# Meeting a Basic, Greasy Surface: A Small Binder for a tRNA-Modifying Enzyme

The target is tRNA-uridine aminocarboxypropyltransferase from Bdellovibrionota, an enzyme that modifies uridine in tRNA. The binder is an 82-residue helical protein. All the structures and outcomes here come from a prediction model; no assay has measured any of them.

Target sequence: MNLCLKCRRRNLTCVCALLKPFKTTSRFIILMHPMEFKKEKVGTGRFSHLILENSKVVVDVGFDENAEFQAILNDPEYESYVLYPGVEPIDLGTDVLAQKVTKKAQFIVIDGTWPCAKKMMKLTTSLHHVPRVSFKSDRISEFKVKHQPMPGCLSTVESIHQVLLDLNRMGMENTNPAHENLMDVFRHTVNQQMDLAKDPSRQGYRKKPFSLPENRKISKKWEGRLLFFKESGE

Starting binder: FSEEDLEDLEDFIEVLDYYIDDITEEELEEIKDYFEENLTAEQFQRFLNIFYKLGDPEVILDFLERKRRGEDVIEEFFEIYE

Predicted complex (target, then binder):
């Protein structure tokens, strides 16, 4: 099965022709869990990055020793805010953020399932003092292909879209209607995945995985996983 | 296991269920029971740290098969990946 080198989806479900990249004043930093990055059945962070011209993806579980992320966090051009619940956050439904910033904002978005996101936040102590932002939303997630464990959780792309709606309302961005491409692509991928889930020809659970990211070459890491099996592997 | 370790175990099971398409509830419970009964909290946290960095959830299926054959899988896992 061939993967698109850019969007990392199967070539039959490739979304690259649907992407309409646009610029923002704000920067988006997508912290992506390795489980999300390597999963062939793709979450929404990668195509969000492809649409957001002013964005970066960093892949890790803990980011305190990740030099790329630490350079991003310490970039003097930006004030950092993390989209994460559970602390008295700046409510993006108000104008508080627009009144607070003195330079360009960057929004750190954590891309992973809730358990993975909790672990990433726990291990990344340099984020613990970064101001948090949130939005109050009765918005219901359109991500129907996988069951979400918590009501009201939005996918990464839906969260970014909501941030952009709020930033436009505050006058911090002027991206309407370009930012709707995020949701257009998302809805397309949801429809594709629902159609594939109806396919009765799906094999049993023990199929060989396509877990290696780029190709079928055996890496040193992959060979180490194979050595986890006993050599009597008859 | 502390209460936090048990939360981490529940989270781990949720990650497996999310990322492994064909995994059954019976397999999830077997994995949960094994980890609770056979690892110290320290071994469990070491395992999780390595497992999440690998980003390949299907490694747990190989672990389960070896466990069913009576192999000493946790120390071998540490030797390979740590």
């Amino acid at each position: 099965m061939n993967l698109c080198l850019k969007c990392r989806r199967r070539n039959l479900t490739c979304v690259c022709a649907l992407l309409k990249p646009f610029k923002t004043t704000s920067r988006f930093i997508i912290l992506m869990h390795p489980m999300e990055f390597k999963k062939e059945k793709v979450g929404t962070g990668r195509f969000s990055h492809l649409i957001l011209e002013n964005s970066k993806v960093v892949v890790d579980v803990g980011f305190d020793e990740n030099a790329e992320f630490q350079a991003i966090l310490n970039d003097p051009e930006y004030e950092s805010y993390v989209l994460y619940p559970g602390v008295e956050p700046i409510d993006l439904g108000t104008d508080v953020l627009a009144q607070k910033v003195t330079k360009k904002a960057q929004f750190i978005v954590i891309d992973g399932t809730w358990p993975c996101a909790k672990k990433m936040m726990k291990l990344t102590t340099s984020l613990h003092h970064v101001p948090r932002v949130s939005f109050k939303s009765d918005r219901i997630s359109e991500f129907k292909v996988k069951h979400q464990p918590m009501p009201g959780c939005l996918s990464t792309v839906e969260s970014i879209h909501q941030v952009l709606l709020d930033l436009n309302r505050m006058g911090m961005e002027n991206t309407n209607p370009a930012h709707e491409n995020l949701m257009d692509v998302f809805r397309h991928t949801v429809n594709q995945q629902m159609d594939l889930a109806k396919d009765p020809s799906r094999q049993g659970y023990r199929k060989k995985p396509f877990s290696l990211p780029e190709n079928r070459k055996i890496s040193k890491k992959w060979e180490g996983r194979l050595l986890f099996f006993k050599e009597s592997g008859e | 296991f502390s209460e936090e370790d048990l939360e981490d175990l529940e989270d781990f099971i949720e990650v497996l269920d999310y990322y492994i398409d064909d995994i059954t509830e019976e397999e999830l419970e077997e994995i949960k029971d094994y980890f609770e009964e056979n690892l110290t909290a320290e071994q469990f946290q070491r395992f999780l740290n390595i497992f999440y960095k690998l980003g390949d959830p299907e490694v747990i299926l190989d672990f389960l098969e070896r466990k069913r054959r009576g192999e000493d899988v946790i120390e071998e896992f540490f030797e390979i990946y740590e």

The site poses a mixed chemical problem. The target offers many positive charges, among them Lys118, Lys119, Lys122, Lys146, Arg206 and Arg225, set around nonpolar or aromatic residues such as Met35, Pro115 and Trp222. A binder must answer the charges without giving up nonpolar contact. In the starting model, binder helix 1 does much of this: Glu4 and Asp11 form salt bridges with target Lys122 and Lys118, while Val15 lies against Pro115 and Cys116. From helix 3, binder Tyr52 reaches His33 and Phe51 reaches Met35.

Each mutant below is built on the parent, meaning the best design so far, and takes its place only if it ranks better.

## Helix 1 and the loop that follows

Rate D17E + D21E + E58Y: predicted to help, hurt, or be neutral?

Prediction: Helps. This mutant becomes the parent. In the loop, binder Asp21 pairs with target Lys146; Glu21 pairs with Lys41 instead. Glu17, in helix 1, only grazes His147, and residue 58, in helix 4, has no steady contact either way. The pose shifts, and binder Glu7 and Asp8 gain salt bridges with Lys118 and Lys119. Better charge pairing may explain the gain, but the three replacements are not separated.

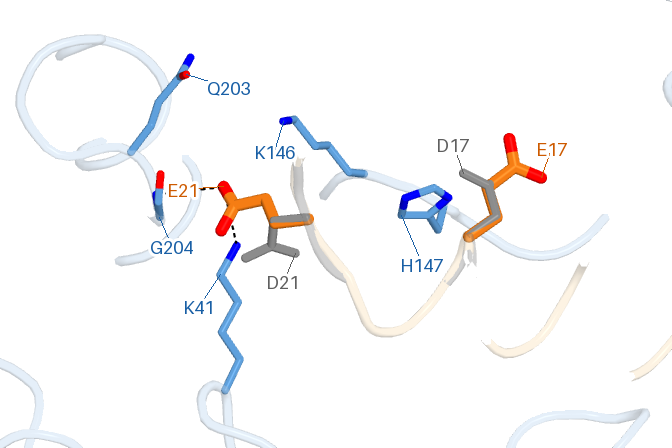
The D17E and D21E replacements near target Lys41, Lys146 and His147, with the old side chains gray, the new ones orange and the target's residues blue. In every panel, a dashed line is a polar contact in that particular model; the text goes by what most predictions agree on, which may be fewer bonds.

Assuming the E14M + E25D + V73G mutant were built, would it beat the parent at binding the target?

Prediction: Probably not; it would fall short. In helix 1, Glu14 touches target Pro115 and Phe229, and Met14 keeps only Pro115. In helix 2, residue 25 trades a faint touch on Ser219 for one on Lys217. Residue 73, in helix 5, is away from the target throughout. The lost Phe229 contact may matter, but the contacts do not settle which replacement is to blame. The parent stays.

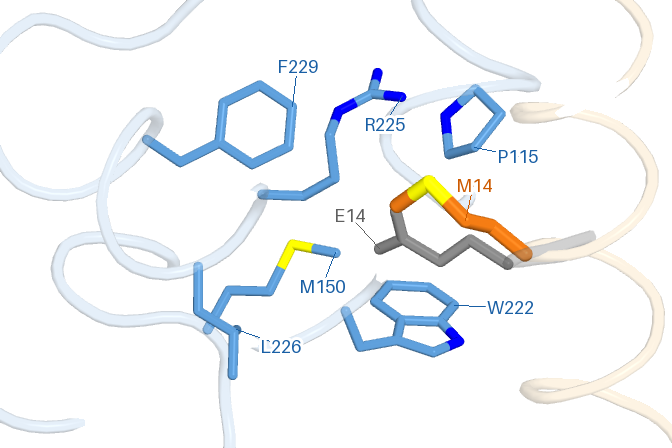
The E14M replacement, drawn with target Pro115, Trp222, Arg225 and Phe229.

## The chain start, helix 3 and helix 4

Does S2N + P57A hurt the binder's predicted binding?

Prediction: No, binding is essentially unchanged, and the parent stays. Residue 2, near the chain start, has no steady contact before or after. In helix 4, Ala57 still rests on target Met35 as Pro57 does, which may be why little changes. Binder Lys53 loses its salt bridge with Asp60, at no visible cost here.

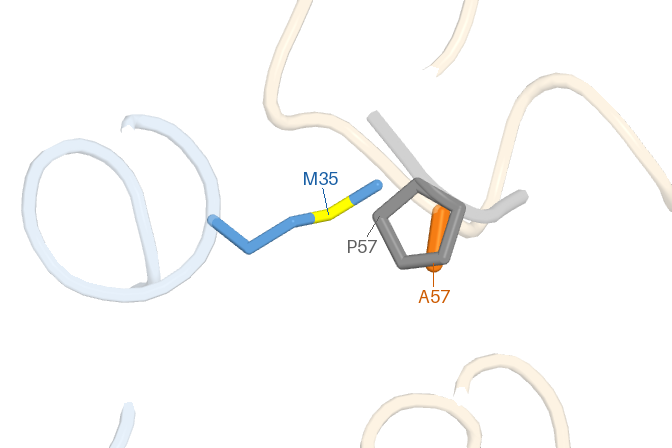
The P57A replacement beside target Met35.

Rate S2N + F44L: predicted to help, hurt, or be neutral?

Prediction: Neutral. The parent stays. Neither residue 2 nor residue 44, in helix 3, has a steady target contact in either version. Both replacements are also mild, one polar for polar and one nonpolar for nonpolar, so a flat result is plausible.

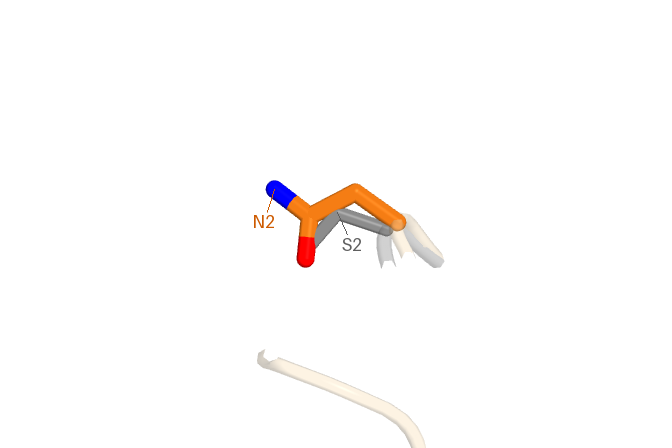
The S2N replacement, with no target residue close enough to be drawn.

## Between Pro115, His33 and Trp222

Assuming the E10W + V15L mutant were built, would it beat the parent at binding the target?

Prediction: Probably not; it would fall far short. Both sites are in helix 1. Glu10 has a salt bridge with target Arg225; Trp10 lies on Arg225 and Trp222 instead. Val15 touches Pro115, while the larger Leu15 touches Cys116. Binder Glu14 also leaves Pro115, and Lys53 loses Asp60. New contacts to Lys119 from Gln45 and Tyr52 do not make up for this. Weaker nonpolar contact at Pro115 is one likely reason. The parent stays.

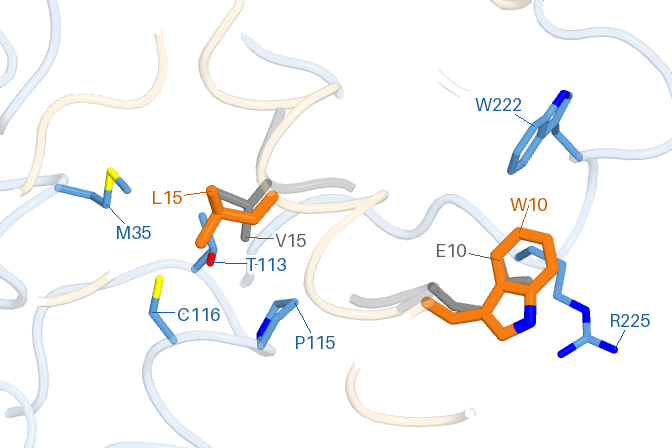
The V15L and E10W replacements near target Pro115, Cys116, Trp222 and Arg225.

Does E29Y + K32S + K53S hurt the binder's predicted binding?

Prediction: Yes, it hurts binding, and the parent stays. In helix 2, Glu29 has a salt bridge with target Lys221; Tyr29 moves onto Trp222, where Ser32 also makes contact after Lys32 made none. In helix 3, Lys53 pairs with Asp60, whereas Ser53 only brushes Pro34, Lys38 and Val61. The new Trp222 contacts may not repay two lost charge pairs.

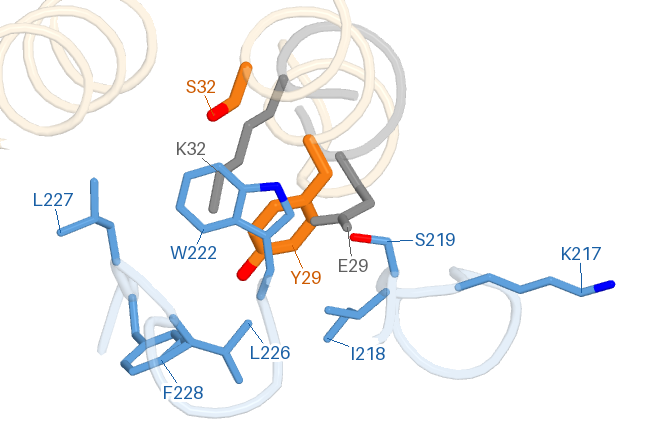
The E29Y and K32S replacements around target Trp222 and its neighbors.

Rate K53L + G55Y: predicted to help, hurt, or be neutral?

Prediction: Hurts, by a large margin. The parent stays. Lys53 pairs with target Asp60, and Gly55, in the loop after helix 3, lies lightly against Pro34, Met35 and Lys38. The mutant's pose is too uncertain to show new contacts. Uncharged leucine cannot keep the salt bridge, and tyrosine is far bulkier than glycine; either could contribute.

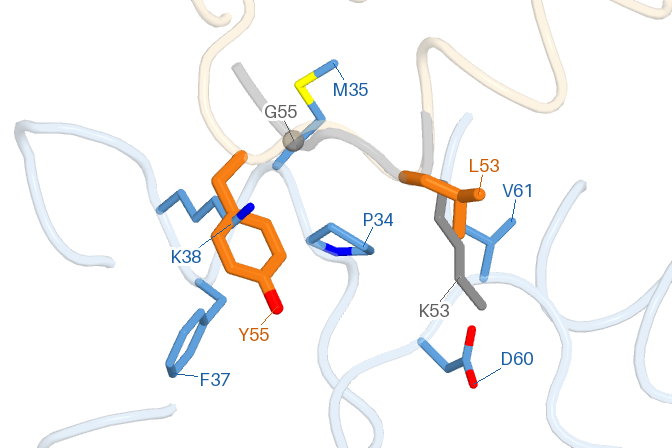
The G55Y and K53L replacements near target Pro34, Met35, Lys38 and Asp60.

Assuming the V15I + I23W mutant were built, would it beat the parent at binding the target?

Prediction: Probably not; it would fall far short. In helix 1, Val15 sits on target Pro115; in the loop, Ile23 makes slight contact with Arg206. The model does not settle on a trustworthy pose for the mutant, so the fate of both contacts is unknown. Both new side chains are larger, and the space may not allow it. The parent stays.

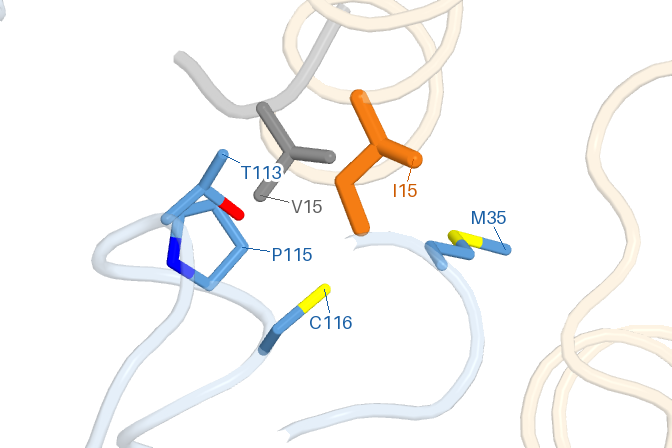
The V15I replacement near target Met35, Thr113, Pro115 and Cys116.

Does E29T + Y52S hurt the binder's predicted binding?

Prediction: Yes, it hurts binding, and the parent stays. Thr29 has no steady contact where Glu29 pairs with target Lys221. In helix 3, Tyr52 lies on His33, but Ser52 only skims His33, Pro34 and Val61. The pose shifts: binder Val15 gains Met35, while Lys53 loses Asp60. Small, uncharged side chains probably offer too little at these two sites.

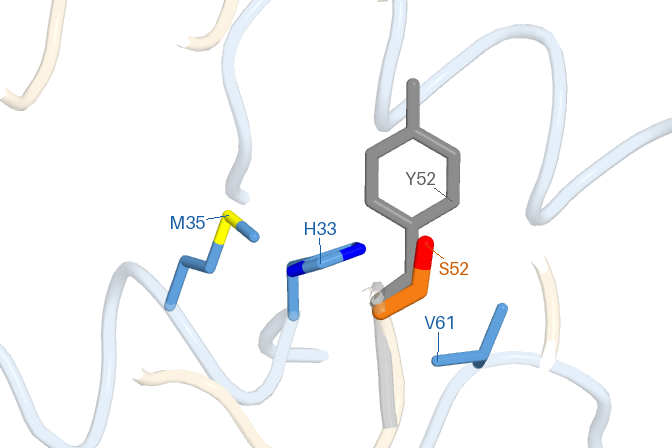
The Y52S replacement near target His33, Met35 and Val61.

Rate Y52V + P57Y: predicted to help, hurt, or be neutral?

Prediction: Hurts, by a large margin. The parent stays. Tyr52 touches target His33 and Pro57 touches Met35. No reliable pose emerges for the mutant, so neither new contact can be read. Valine lacks the aromatic ring that tyrosine offers His33, and Tyr57 adds bulk beside Met35; the trial cannot say which matters more.

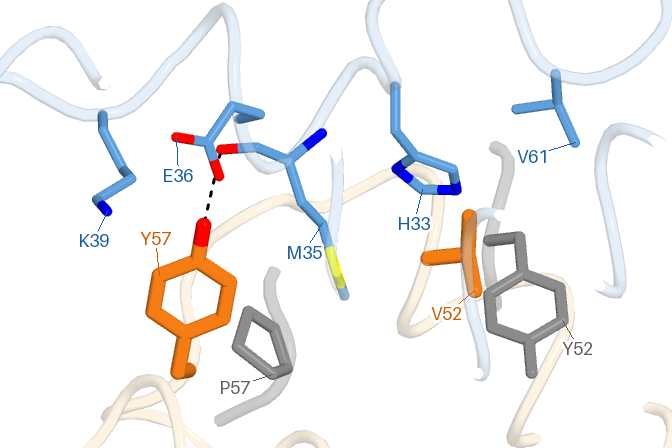
The Y52V and P57Y replacements near target His33, Met35 and Lys39.

## Helix 1 revisited, with its neighbors

Assuming the E10K + I13M mutant were built, would it beat the parent at binding the target?

Prediction: Probably not; they'd be even. The parent stays. Glu10 gives up its salt bridge with target Arg225, as expected when lysine puts like charge beside like. Residue 13 gives up Trp222. But the pose shifts, and binder Glu17 gains Lys221 and Ser219 while Glu21 gains Trp222. Those gains may offset the losses, including Tyr19's contact with Lys39.

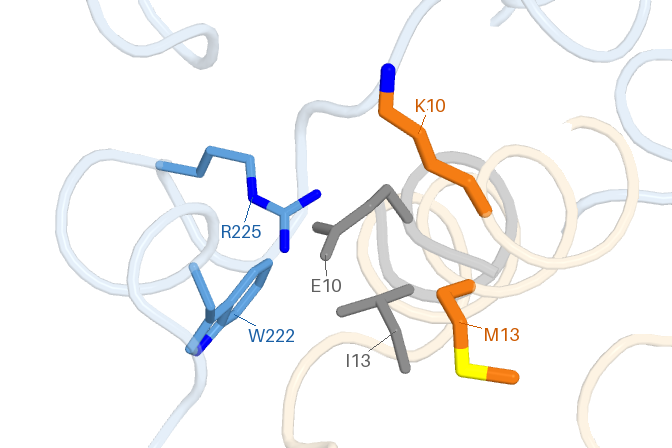
The E10K and I13M replacements near target Trp222 and Arg225.

Does Y18P + E25Q hurt the binder's predicted binding?

Prediction: Yes, it hurts binding badly, and the parent stays. In helix 1, Tyr18 lies on target Thr113 and His147; in helix 2, Glu25 makes only marginal contact with Ser219. The mutant's placement on the target is unclear. Proline generally disrupts a helix, so Y18P is the likelier culprit, though it is not tested alone.

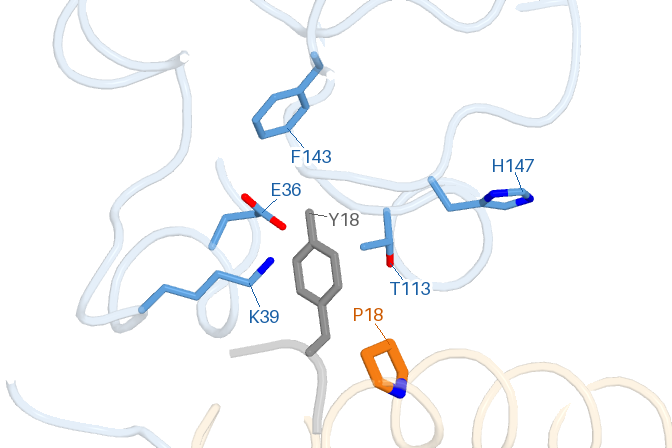
The Y18P replacement near target Lys39, Thr113, Phe143 and His147.

Rate V15Q + Q45L: predicted to help, hurt, or be neutral?

Prediction: Hurts, by a large margin. The parent stays. Val15 gives target Pro115 a nonpolar partner, and Gln45, in helix 3, comes only just within reach of Lys119. With no dependable pose, the new contacts stay unknown. Putting polar glutamine against Pro115 is a plausible cause.

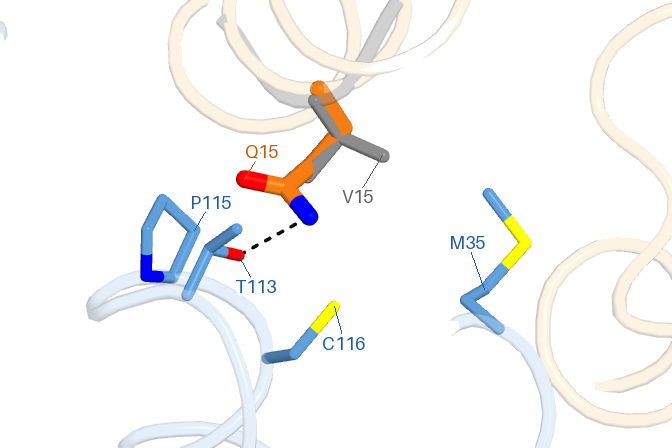
The V15Q replacement near target Met35, Thr113, Pro115 and Cys116.

Assuming the F1M + E14M mutant were built, would it beat the parent at binding the target?

Prediction: Most likely, yes. This mutant becomes the parent. Residue 1 has no steady contact before or after. Glu14 touches target Pro115 and Phe229; Met14 keeps Pro115 and adds Lys221, Trp222 and Arg225. Binder Asp11 also gains a salt bridge with Arg225, and Glu17 and Gln45 gain hydrogen bonds to Ser219 and Lys119. Nonpolar methionine probably suits Trp222, though E14M came with a loss in other company.

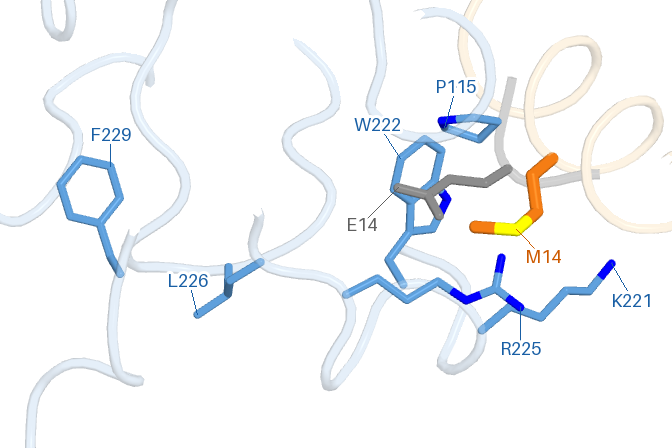
The E14M replacement near target Pro115, Lys221, Trp222 and Arg225.

## Helix 2 beside Trp222

Does S2N + E25D + K32Y hurt the binder's predicted binding?

Prediction: No, binding is essentially unchanged, and the parent stays. In helix 2, Asp25 gains a salt bridge with target Arg216 and contacts with Ile218 and Ser219, and Tyr32 settles on Trp222, where Lys32 made no contact. Binder Ile13 and Leu28 join it there. Yet Asp11 loses Arg225, and Met14 loses Lys221 and Trp222. Gains and losses may simply cancel.

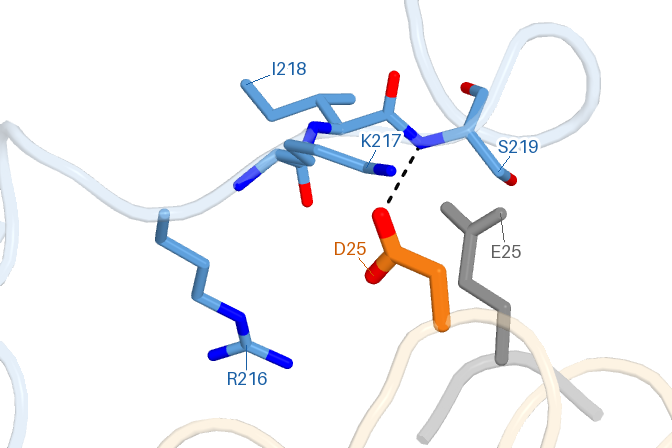
The E25D replacement near target Arg216, Lys217, Ile218 and Ser219.

Rate E25D + K32Y: predicted to help, hurt, or be neutral?

Prediction: Neutral. The parent stays. Without S2N the picture is much the same: Asp25 pairs with target Arg216, Tyr32 lies on Trp222, and binder Glu17 now pairs with Arg216 too. Asp11 again loses Arg225, and Met14 again loses Lys221 and Trp222, so a trade of contacts remains the likeliest reading.

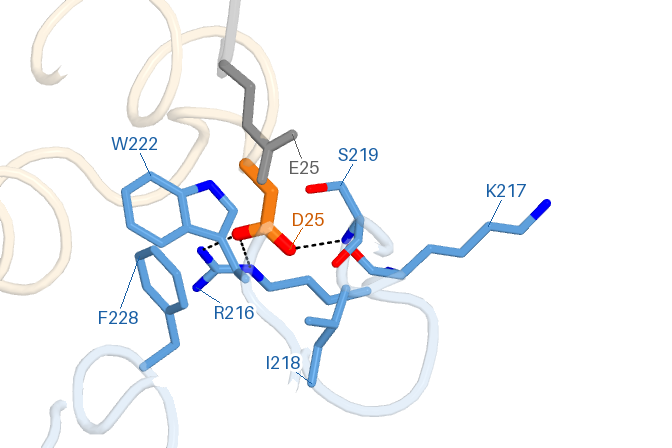
The E25D replacement near target Arg216, Ser219, Trp222 and Phe228.

Assuming the E7V + E27G mutant were built, would it beat the parent at binding the target?

Prediction: Probably not; it would fall far short. In helix 1, Glu7 pairs with target Lys118; in helix 2, Glu27 pairs with Arg206. The mutant has no pose firm enough to interpret, but neither valine nor glycine carries a charge, so both salt bridges must go. That double loss is a likely reason. The parent stays.

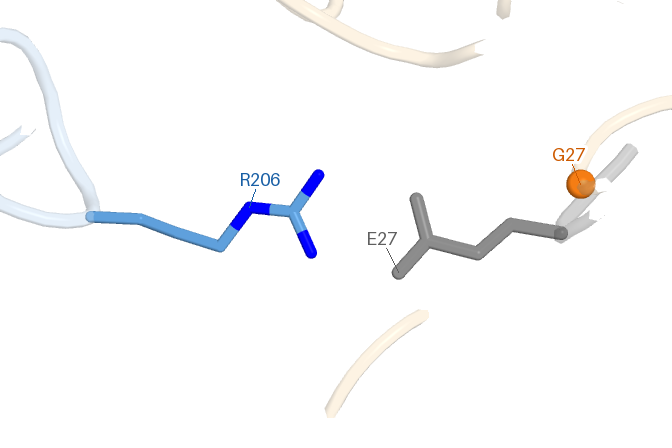
The E27G replacement beside target Arg206.

Does K32Y + A41G hurt the binder's predicted binding?

Prediction: No, it helps, and this mutant becomes the parent. Tyr32 lies on target Trp222, where binder Glu29 joins it, and Glu17 reaches Phe228. Residue 41, in helix 3, has no steady contact in either version. Asp11 and Met14 lose the same contacts as in the two E25D + K32Y mutants, so the contacts do not explain why this one does better. Aromatic contact with Trp222 may help, but keeping Glu25, adding Gly41, or both could make the difference.

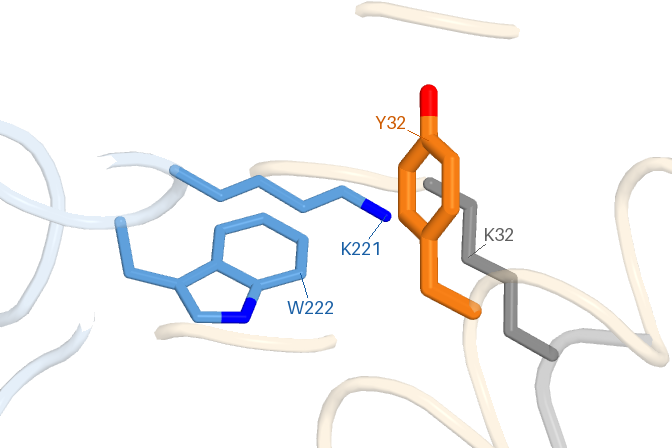
The K32Y replacement near target Lys221 and Trp222.

## The finished interface

The last parent is the best design overall, and it is predicted to be far better than the start. It carries D17E, D21E, E58Y, F1M, E14M, K32Y and A41G.

Final binder: MSEEDLEDLEDFIMVLEYYIEDITEEELEEIYDYFEENLTGEQFQRFLNIFYKLGDPYVILDFLERKRRGEDVIEEFFEIYE

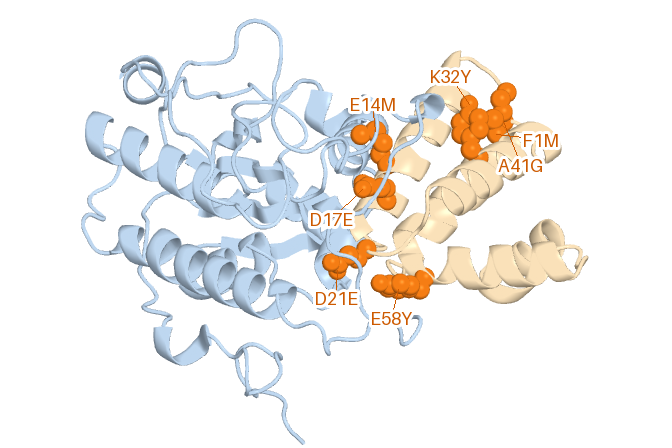
The whole final complex, with the target pale blue, the binder pale orange and the side chains that differ from the start shown as orange spheres.

## What this target wants from a binder

The predictions favor a nonpolar, modest side chain at binder position 15, against target Pro115. Leucine, isoleucine and glutamine there all came with large losses, though never alone. They also favor tyrosine at 52, against His33, since serine and valine both came with losses. Tyr18 is best left in place, and proline kept out of that helix.

Around this core, acidic side chains suit the target's lysines and arginines: Asp8 and Asp11 near Lys118 and Lys119, Glu21 near Lys41, Glu27 near Arg206. Not every charge pair is essential, because E10K cost nothing overall. Glu29 looks worth keeping, as both mutants that replaced it ranked worse.

Near Trp222, tyrosine at 32 makes contact every time but improves the ranking only once, and methionine at 14 has one gain and one loss, so both depend on their company. Position 57 accepts alanine, while tyrosine there came with a large loss. Avoid adding bulk at 55 or removing charge at 53, with the caution that neither was tested alone.